The site on this ArsR family transcriptional regulator posed a problem of mixed chemistry. Its largely helical surface set leucines, phenylalanines and alanines beside arginines and glutamates, so a binder had to cover nonpolar side chains while accommodating their charged neighbours.

Target sequence: MDDDQLDAIFQALSNPTRRALIEELATGPANVTELAEPHDMSLAAVSKHLQVLADAGLIEVEQDGRVRQCHLEAAPLSVAFSWLTQYRVFWEDRLDALADHLEHETND

Starting binder, a 116-residue nanobody: EVQLVESGGGLVQPGRSLTLSCAASGFTSSILAMGWYRQAPGKQRELVAAIVLEVTNYADSVKGRFTISRDNAKNSIYLQMNSLRPEDTALYYCAAFILREFKLYWGQGTQVTVSS

Co-folded model of the target and the binder:
Amino acid sequence: MDDDQLDAIFQALSNPTRRALIEELATGPANVTELAEPHDMSLAAVSKHLQVLADAGLIEVEQDGRVRQCHLEAAPLSVAFSWLTQYRVFWEDRLDALADHLEHETND
Amino acid sequence: EVQLVESGGGLVQPGRSLTLSCAASGFTSSILAMGWYRQAPGKQRELVAAIVLEVTNYADSVKGRFTISRDNAKNSIYLQMNSLRPEDTALYYCAAFILREFKLYWGQGTQVTVSS
């Protein structure tokens, strides 16, 4: 996955509505109407959020007869999670080491 | 109150097996991902195994020896650790990622010591 794709994924995930939509899709495929109902949003507004998710590769939209179903894409999401956990683990370790250093220095 | 509680750590001989468990409670949103991380003295905390939705990931050093599994009904994950080696000695942490909160939660850890 290149840096542009990773950036698009994080931009898509930075919005709480889009994160809620992903969480709903984690339980199974859904159409735009089903996704819009819990959010008190117009179908047009939800469709714009879904397009951002699709452009980032986080969902796939599949035509099933007259209905367009949205499916969550686990692979790109797993990559984003791995990147996030590496970053946060790195910072937590650096902060823990700094805290230990400061505690030792102040106890002297 | 959000809690992750690890169990199953201990002292074992090389070549033996252990099973770690992690139970998640107090979450109001679904848990997108859960995983096991470990930290040996003097080293950075590292990924051991994770489940994101239905996709599993393993560190190269544990592939073929460790198996992660998830029981969604119990909000729990398990790590089956076979063919344990001294280099597997570490404090093992459970982690859970709640996408809606965009937040990573950690347990307090369970010690695994592999020694003769």

Structures and binding outcomes alike were predictions, untested by experiment. Numbering ran sequentially along each chain, without an antibody scheme. Each step mutated the current lead, meaning the best binder so far.

## Step 1: S30T

S30T was predicted to leave binding unchanged. In the binder's CDR1 loop, serine had only grazed the target's E23, whereas threonine packed against it. The added methyl group apparently contributed too little to matter, and the starting design remained the current lead.

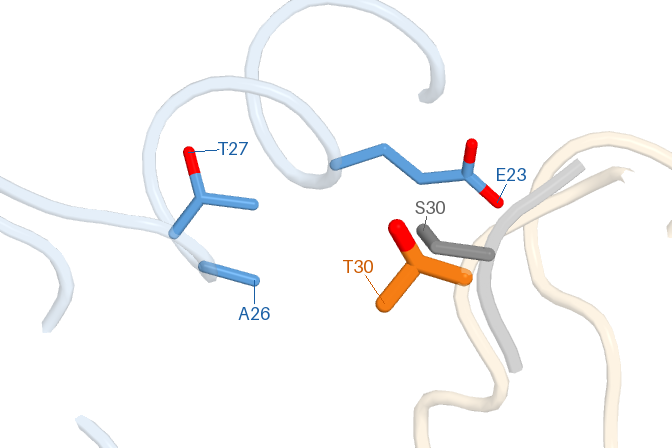
S30T near target E23, A26 and T27, with the old side chain gray, the new one orange and target residues blue. Dashes in these pictures mark polar contacts in a single prediction; the text counts only contacts that most of the models share.

## Step 2: L32K and L99R

Together, L32K and L99R were predicted to weaken binding greatly, and both were dropped. L32 in CDR1 had rested on target L77, while L99 in CDR3 had packed against target L13, R19 and I22. The variant could not be placed reliably. Putting positive charges on largely nonpolar patches, one beside an arginine, was a plausible cause.

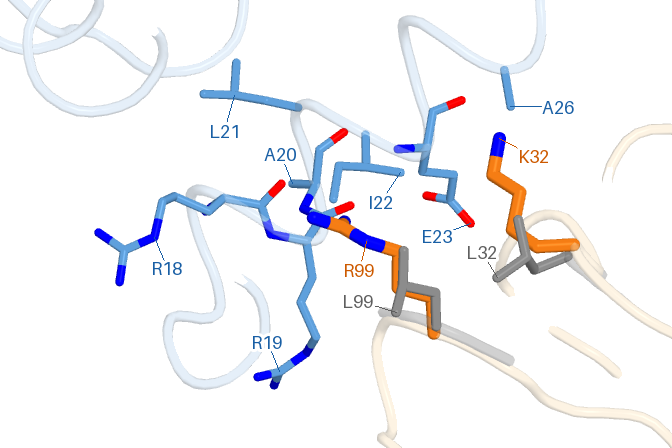
L99R and L32K overlaid on the earlier pose, near target R19, I22 and E23.

## Step 3: V52I and L104S

Predicted binding weakened with V52I and L104S, so neither was kept. V52 in CDR2 had contacted target S78 and F81, and L104 in CDR3 had lain against target T85 and R88. Without a dependable model of the complex, crowding by isoleucine could not be distinguished from lost packing at serine.

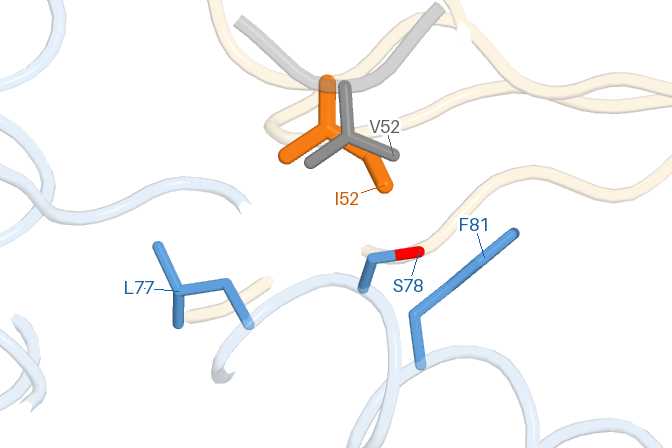
V52I beside target L77, S78 and F81.

## Step 4: L104E

L104E alone was predicted to weaken binding and was rejected. Glutamate gave up leucine's packing on target T85 and R88, merely brushing F81 and R88. Nonpolar contact seemed to be worth more here than a charge complementary to the arginine.

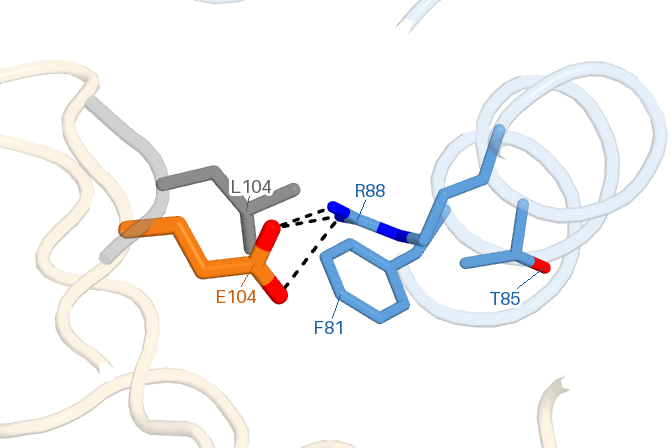
L104E with target F81, T85 and R88.

## Step 5: V55E and F102L

V55E with F102L made no appreciable difference to predicted binding. In CDR2, E55 kept valine's contact with target A74 and exchanged S78 for A75. In CDR3, L102 still packed on target R19 and added a backbone hydrogen bond to R88. The pair was tolerated but not carried forward.

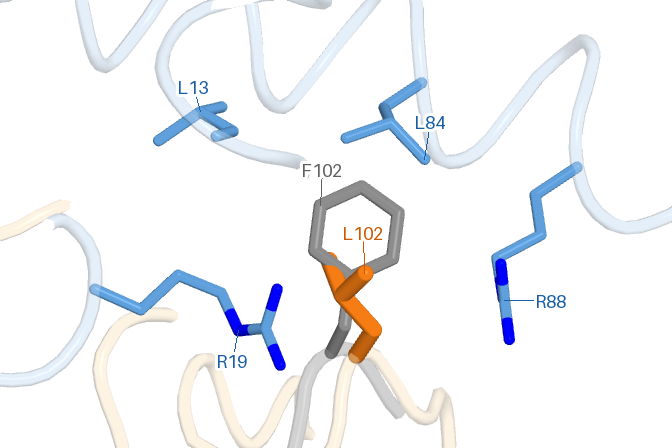
F102L among target L13, R19, L84 and R88.

## Step 6: S29D

Predicted binding held steady with S29D. This CDR1 serine had scarcely reached target E23, and aspartate made no lasting contact, suggesting a position peripheral to the interface. Serine stayed.

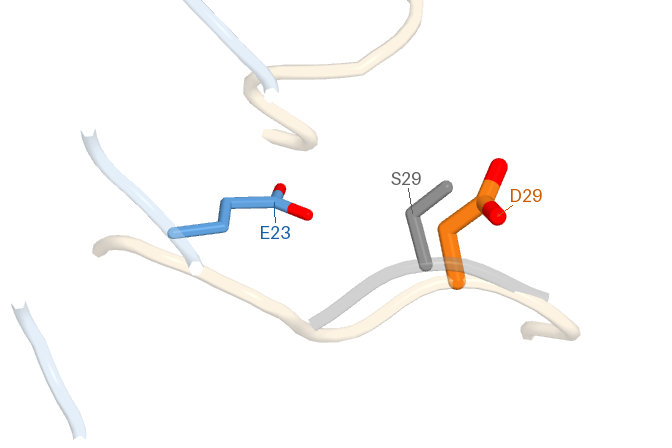
S29D and target E23.

## Step 7: L32F

L32F was also predicted to be neutral. Phenylalanine sat against target L77 as leucine had, so the larger ring fitted without finding another partner. The current lead was unchanged.

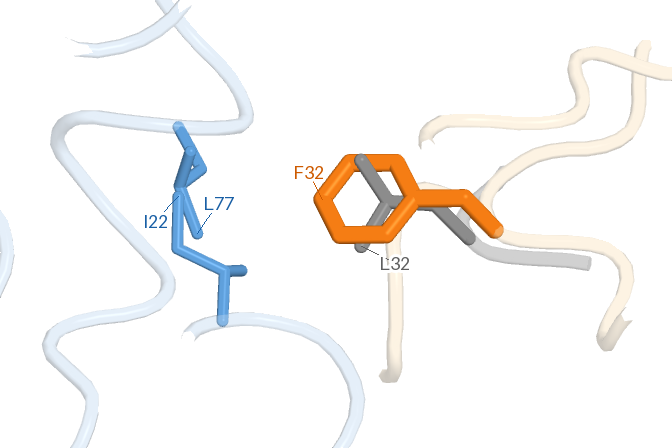
L32F near target I22 and L77.

## Step 8: L32W and L104D

Combining L32W with L104D weakened predicted binding, and the pair was discarded. W32 retained the contact with target L77. D104 formed a salt bridge to target R88 but lost leucine's packing on T85. Elsewhere, binder W106 gained target R88 and binder L53 lost target A26. The new ion pair evidently did not offset the costs, which could have come from either mutation.

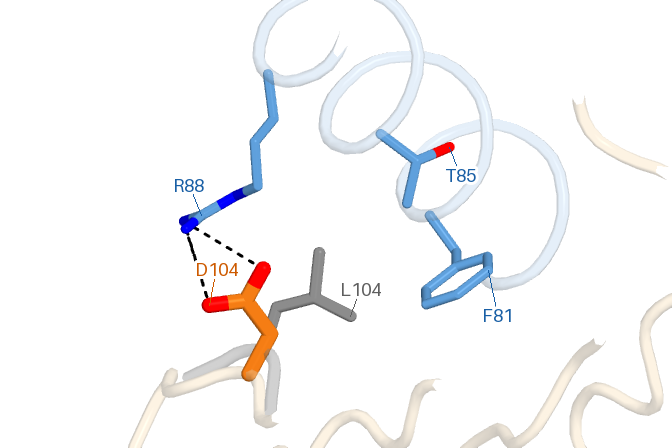
L104D beside target F81, T85 and R88.

## Step 9: L53E and L99I

L53E and L99I left predicted binding about level and were not retained. In CDR2, E53 held target L72 and A74 but lost A26. I99 preserved leucine's contacts, including the backbone hydrogen bond to target R19, and added E23. Amid small shifts in neighbouring contacts, isoleucine looked like a workable substitute.

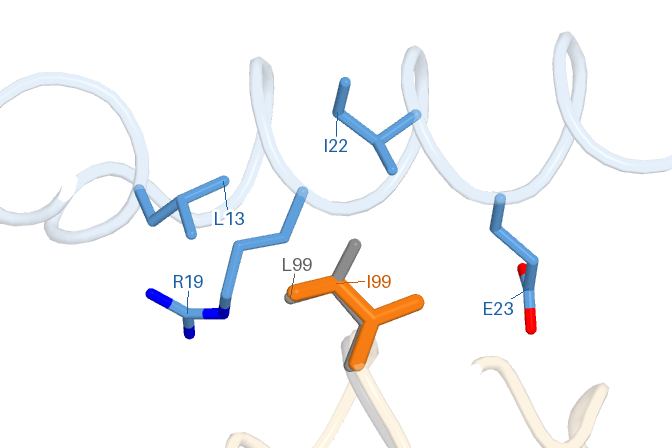
L99I among target L13, R19, I22 and E23.

## Step 10: S30L

S30L was predicted to strengthen binding and entered the current lead. Where serine had made only glancing contact, L30 packed on target E23 and formed a backbone hydrogen bond to it, although binder L53 lost target A26. Leucine probably covered the glutamate's hydrocarbon stem better than the shorter serine or threonine could.

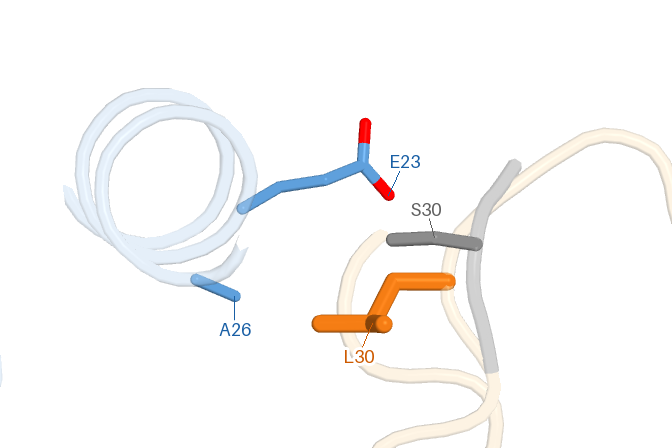
S30L near target E23 and A26.

## Step 11: L32F, M34T and F97W

L32F, M34T and F97W together strengthened predicted binding, and all three were carried forward. In CDR3, F97 had packed on target F81, while the larger W97 also reached L13, A80 and L84. F32 contacted target I22 as well as L77, and T34 in CDR1 lightly touched F81, where methionine had made no stable contact.

The binder shifted, gaining a backbone hydrogen bond from its R100 to target E23 but losing hydrogen bonds from its L30 to E23 and its N57 to S82. Broader aromatic packing was a likely explanation for the gain, though this step isolated no single mutation.

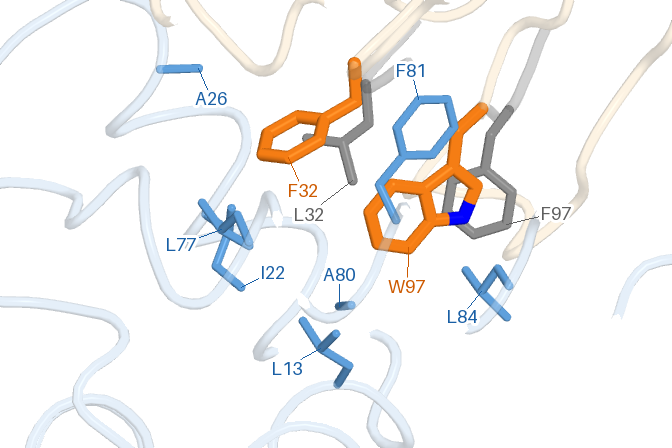
F97W and L32F with target L13, I22, L77, A80, F81 and L84.

## Step 12: L104H

With L104H, predicted binding weakened sharply, so leucine stayed. It had packed on target L84, T85 and R88, whereas histidine only skimmed F81 and T85. Nearby binder residues R100, F102 and W106 also lost interactions. The polar ring appeared to be a poor replacement for an aliphatic side chain.

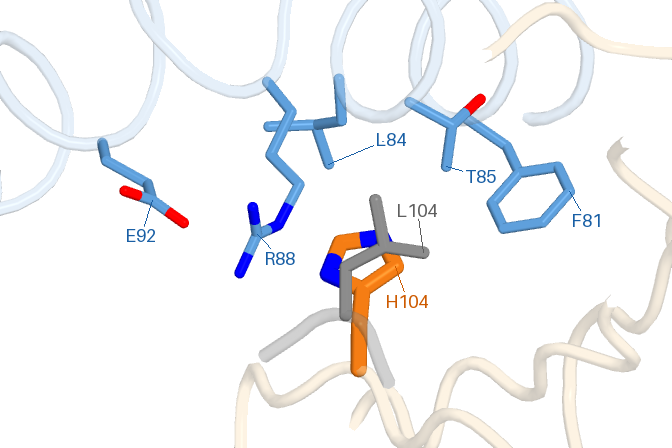
L104H among target F81, L84, T85 and R88.

## Step 13: W97Y

W97Y was predicted to weaken binding severely and was rejected. Of tryptophan's target partners, L13, A80, F81 and L84, tyrosine kept only F81. The binder also moved, and its A50 lost contact with target F81. This single change suggested that the broad indole spanned a nonpolar patch that a smaller, hydroxyl-bearing ring could not.

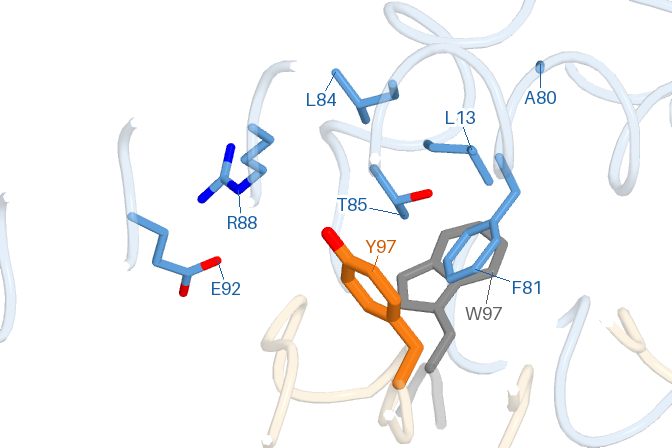
W97Y with target L13, A80, F81 and L84.

## Step 14: R100K and L104V

R100K plus L104V was predicted to strengthen binding, and the variant became the current lead. In CDR3, K100 gave up arginine's packing on target A20 and E23 and its salt bridge to E23, but kept the backbone hydrogen bond to E23 and added one to R19. V104 retained only target L84 from leucine's partners. These sparser contacts did not readily explain the improvement.

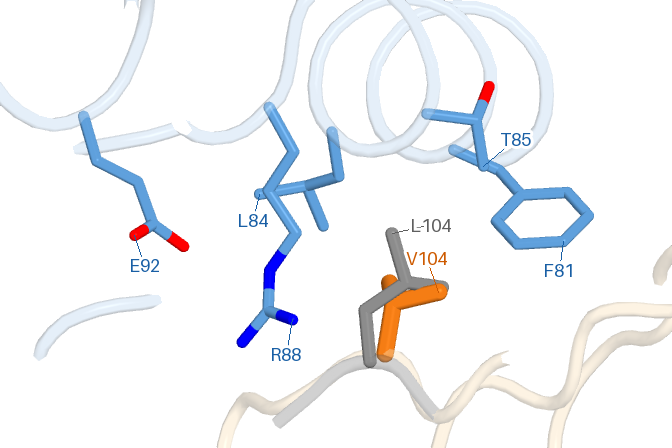
L104V near target F81, L84, T85 and R88.

## Step 15: T34V

T34V had essentially no effect on predicted binding, and threonine was retained. Both side chains just grazed target F81, so the hydroxyl seemed unimportant. New contacts from binder R45 to target V89 and binder V104 to target F81 brought no net benefit.

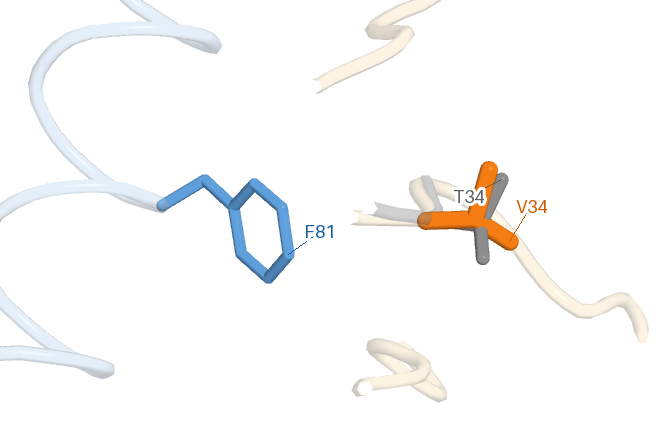
T34V and target F81.

## Step 16: F32Q, G35I and L53Q

F32Q, G35I and L53Q produced much weaker predicted binding and were set aside. Q32 kept target L77 but lost I22. Q53 hydrogen-bonded to the backbone of target A26 while surrendering leucine's packing on L72, A74 and L77. In CDR1, I35 pressed on target F81, which glycine had hardly reached, but binder A50 and V52 lost that ring. Added polarity, crowding or both could have been responsible.

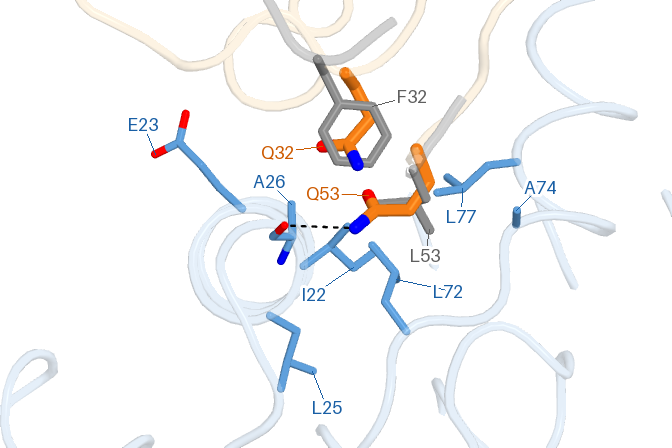
L53Q and F32Q among target I22, A26, L72, A74 and L77.

## Step 17: A95K and F102E

A95K with F102E was predicted to weaken binding drastically, and neither was kept. In CDR3, A95 had lain at the edge of target F81, and F102 had covered target F10, L13 and R19. No trustworthy bound arrangement emerged, so a penalty for burying charges there remained only an inference.

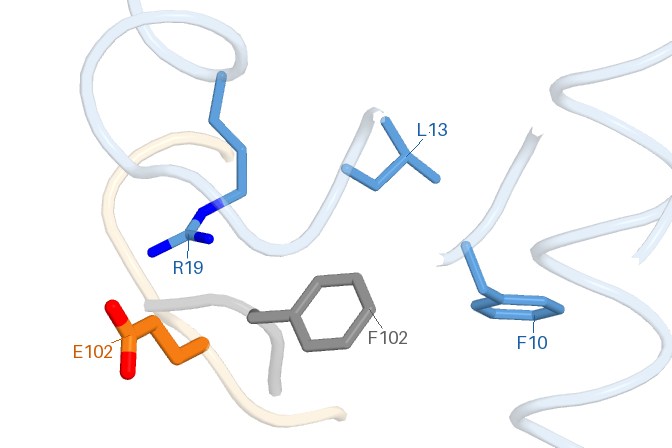
F102E overlaid on the earlier pose, with target F10, L13 and R19.

## Step 18: F32W, W97F and F102L

F32W, W97F and F102L greatly weakened predicted binding, leaving the current lead in place. W32 added target E23, A26 and L72 to its contacts, but F97 lost target L13 and L102 lost target F10. Binder L30 also lost target E23, and binder A50 and V52 lost target F81. Extra bulk in CDR1 apparently did not compensate for reduced coverage elsewhere.

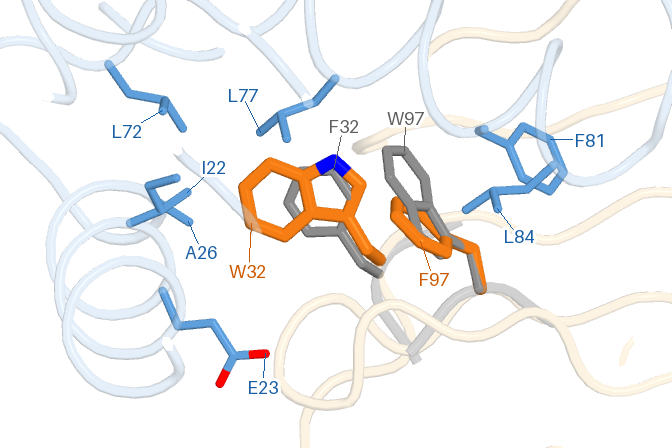
F32W and W97F near target I22, L72, L77, F81 and L84, with the old binder overlaid on the new pose.

## The final design

The best design came from step 14 and carried S30L, L32F, M34T, F97W, R100K and L104V. It was predicted to bind far more strongly than the starting nanobody, with a confidently modelled interface.

Final sequence: EVQLVESGGGLVQPGRSLTLSCAASGFTSLIFATGWYRQAPGKQRELVAAIVLEVTNYADSVKGRFTISRDNAKNSIYLQMNSLRPEDTALYYCAAWILKEFKVYWGQGTQVTVSS

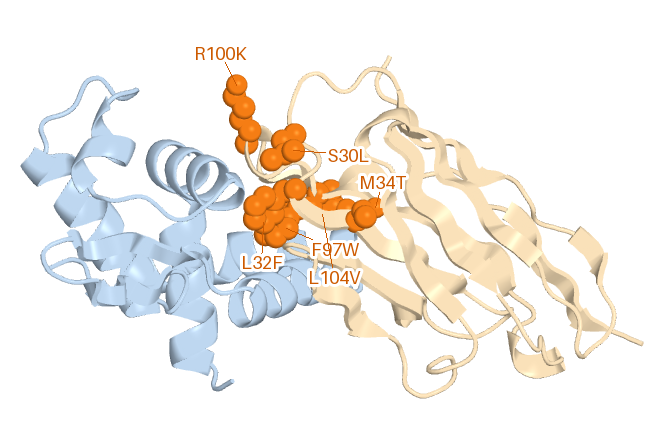
The final complex, with the target pale blue, the binder pale orange and the mutated side chains as orange spheres.

The predictions favored broad nonpolar coverage, with binder W97 spanning target L13, F81 and L84, and binder A33, A50 and V52 also meeting F81. Around this core, they favored leucine at binder position 30 against target E23, phenylalanine or leucine at 32 against L77, and valine or leucine at 104 against L84. Binder L53, L99 and F102 extended the packing toward target L72, I22 and F10, respectively. Hydrogen bonds tied the CDR3 backbone to target R19 and E23, and binder Y37 to target T85.

The clearest changes to avoid were tyrosine at binder position 97 and polar or charged residues at 104. Charges at 32, 95, 99 and 102, tryptophan or glutamine at 32, and bulk at 35 were also suspect, though tested only in combinations. Salt bridges were a poor guide to predicted binding: one appeared in a variant that fared worse, and another vanished in a variant that fared better.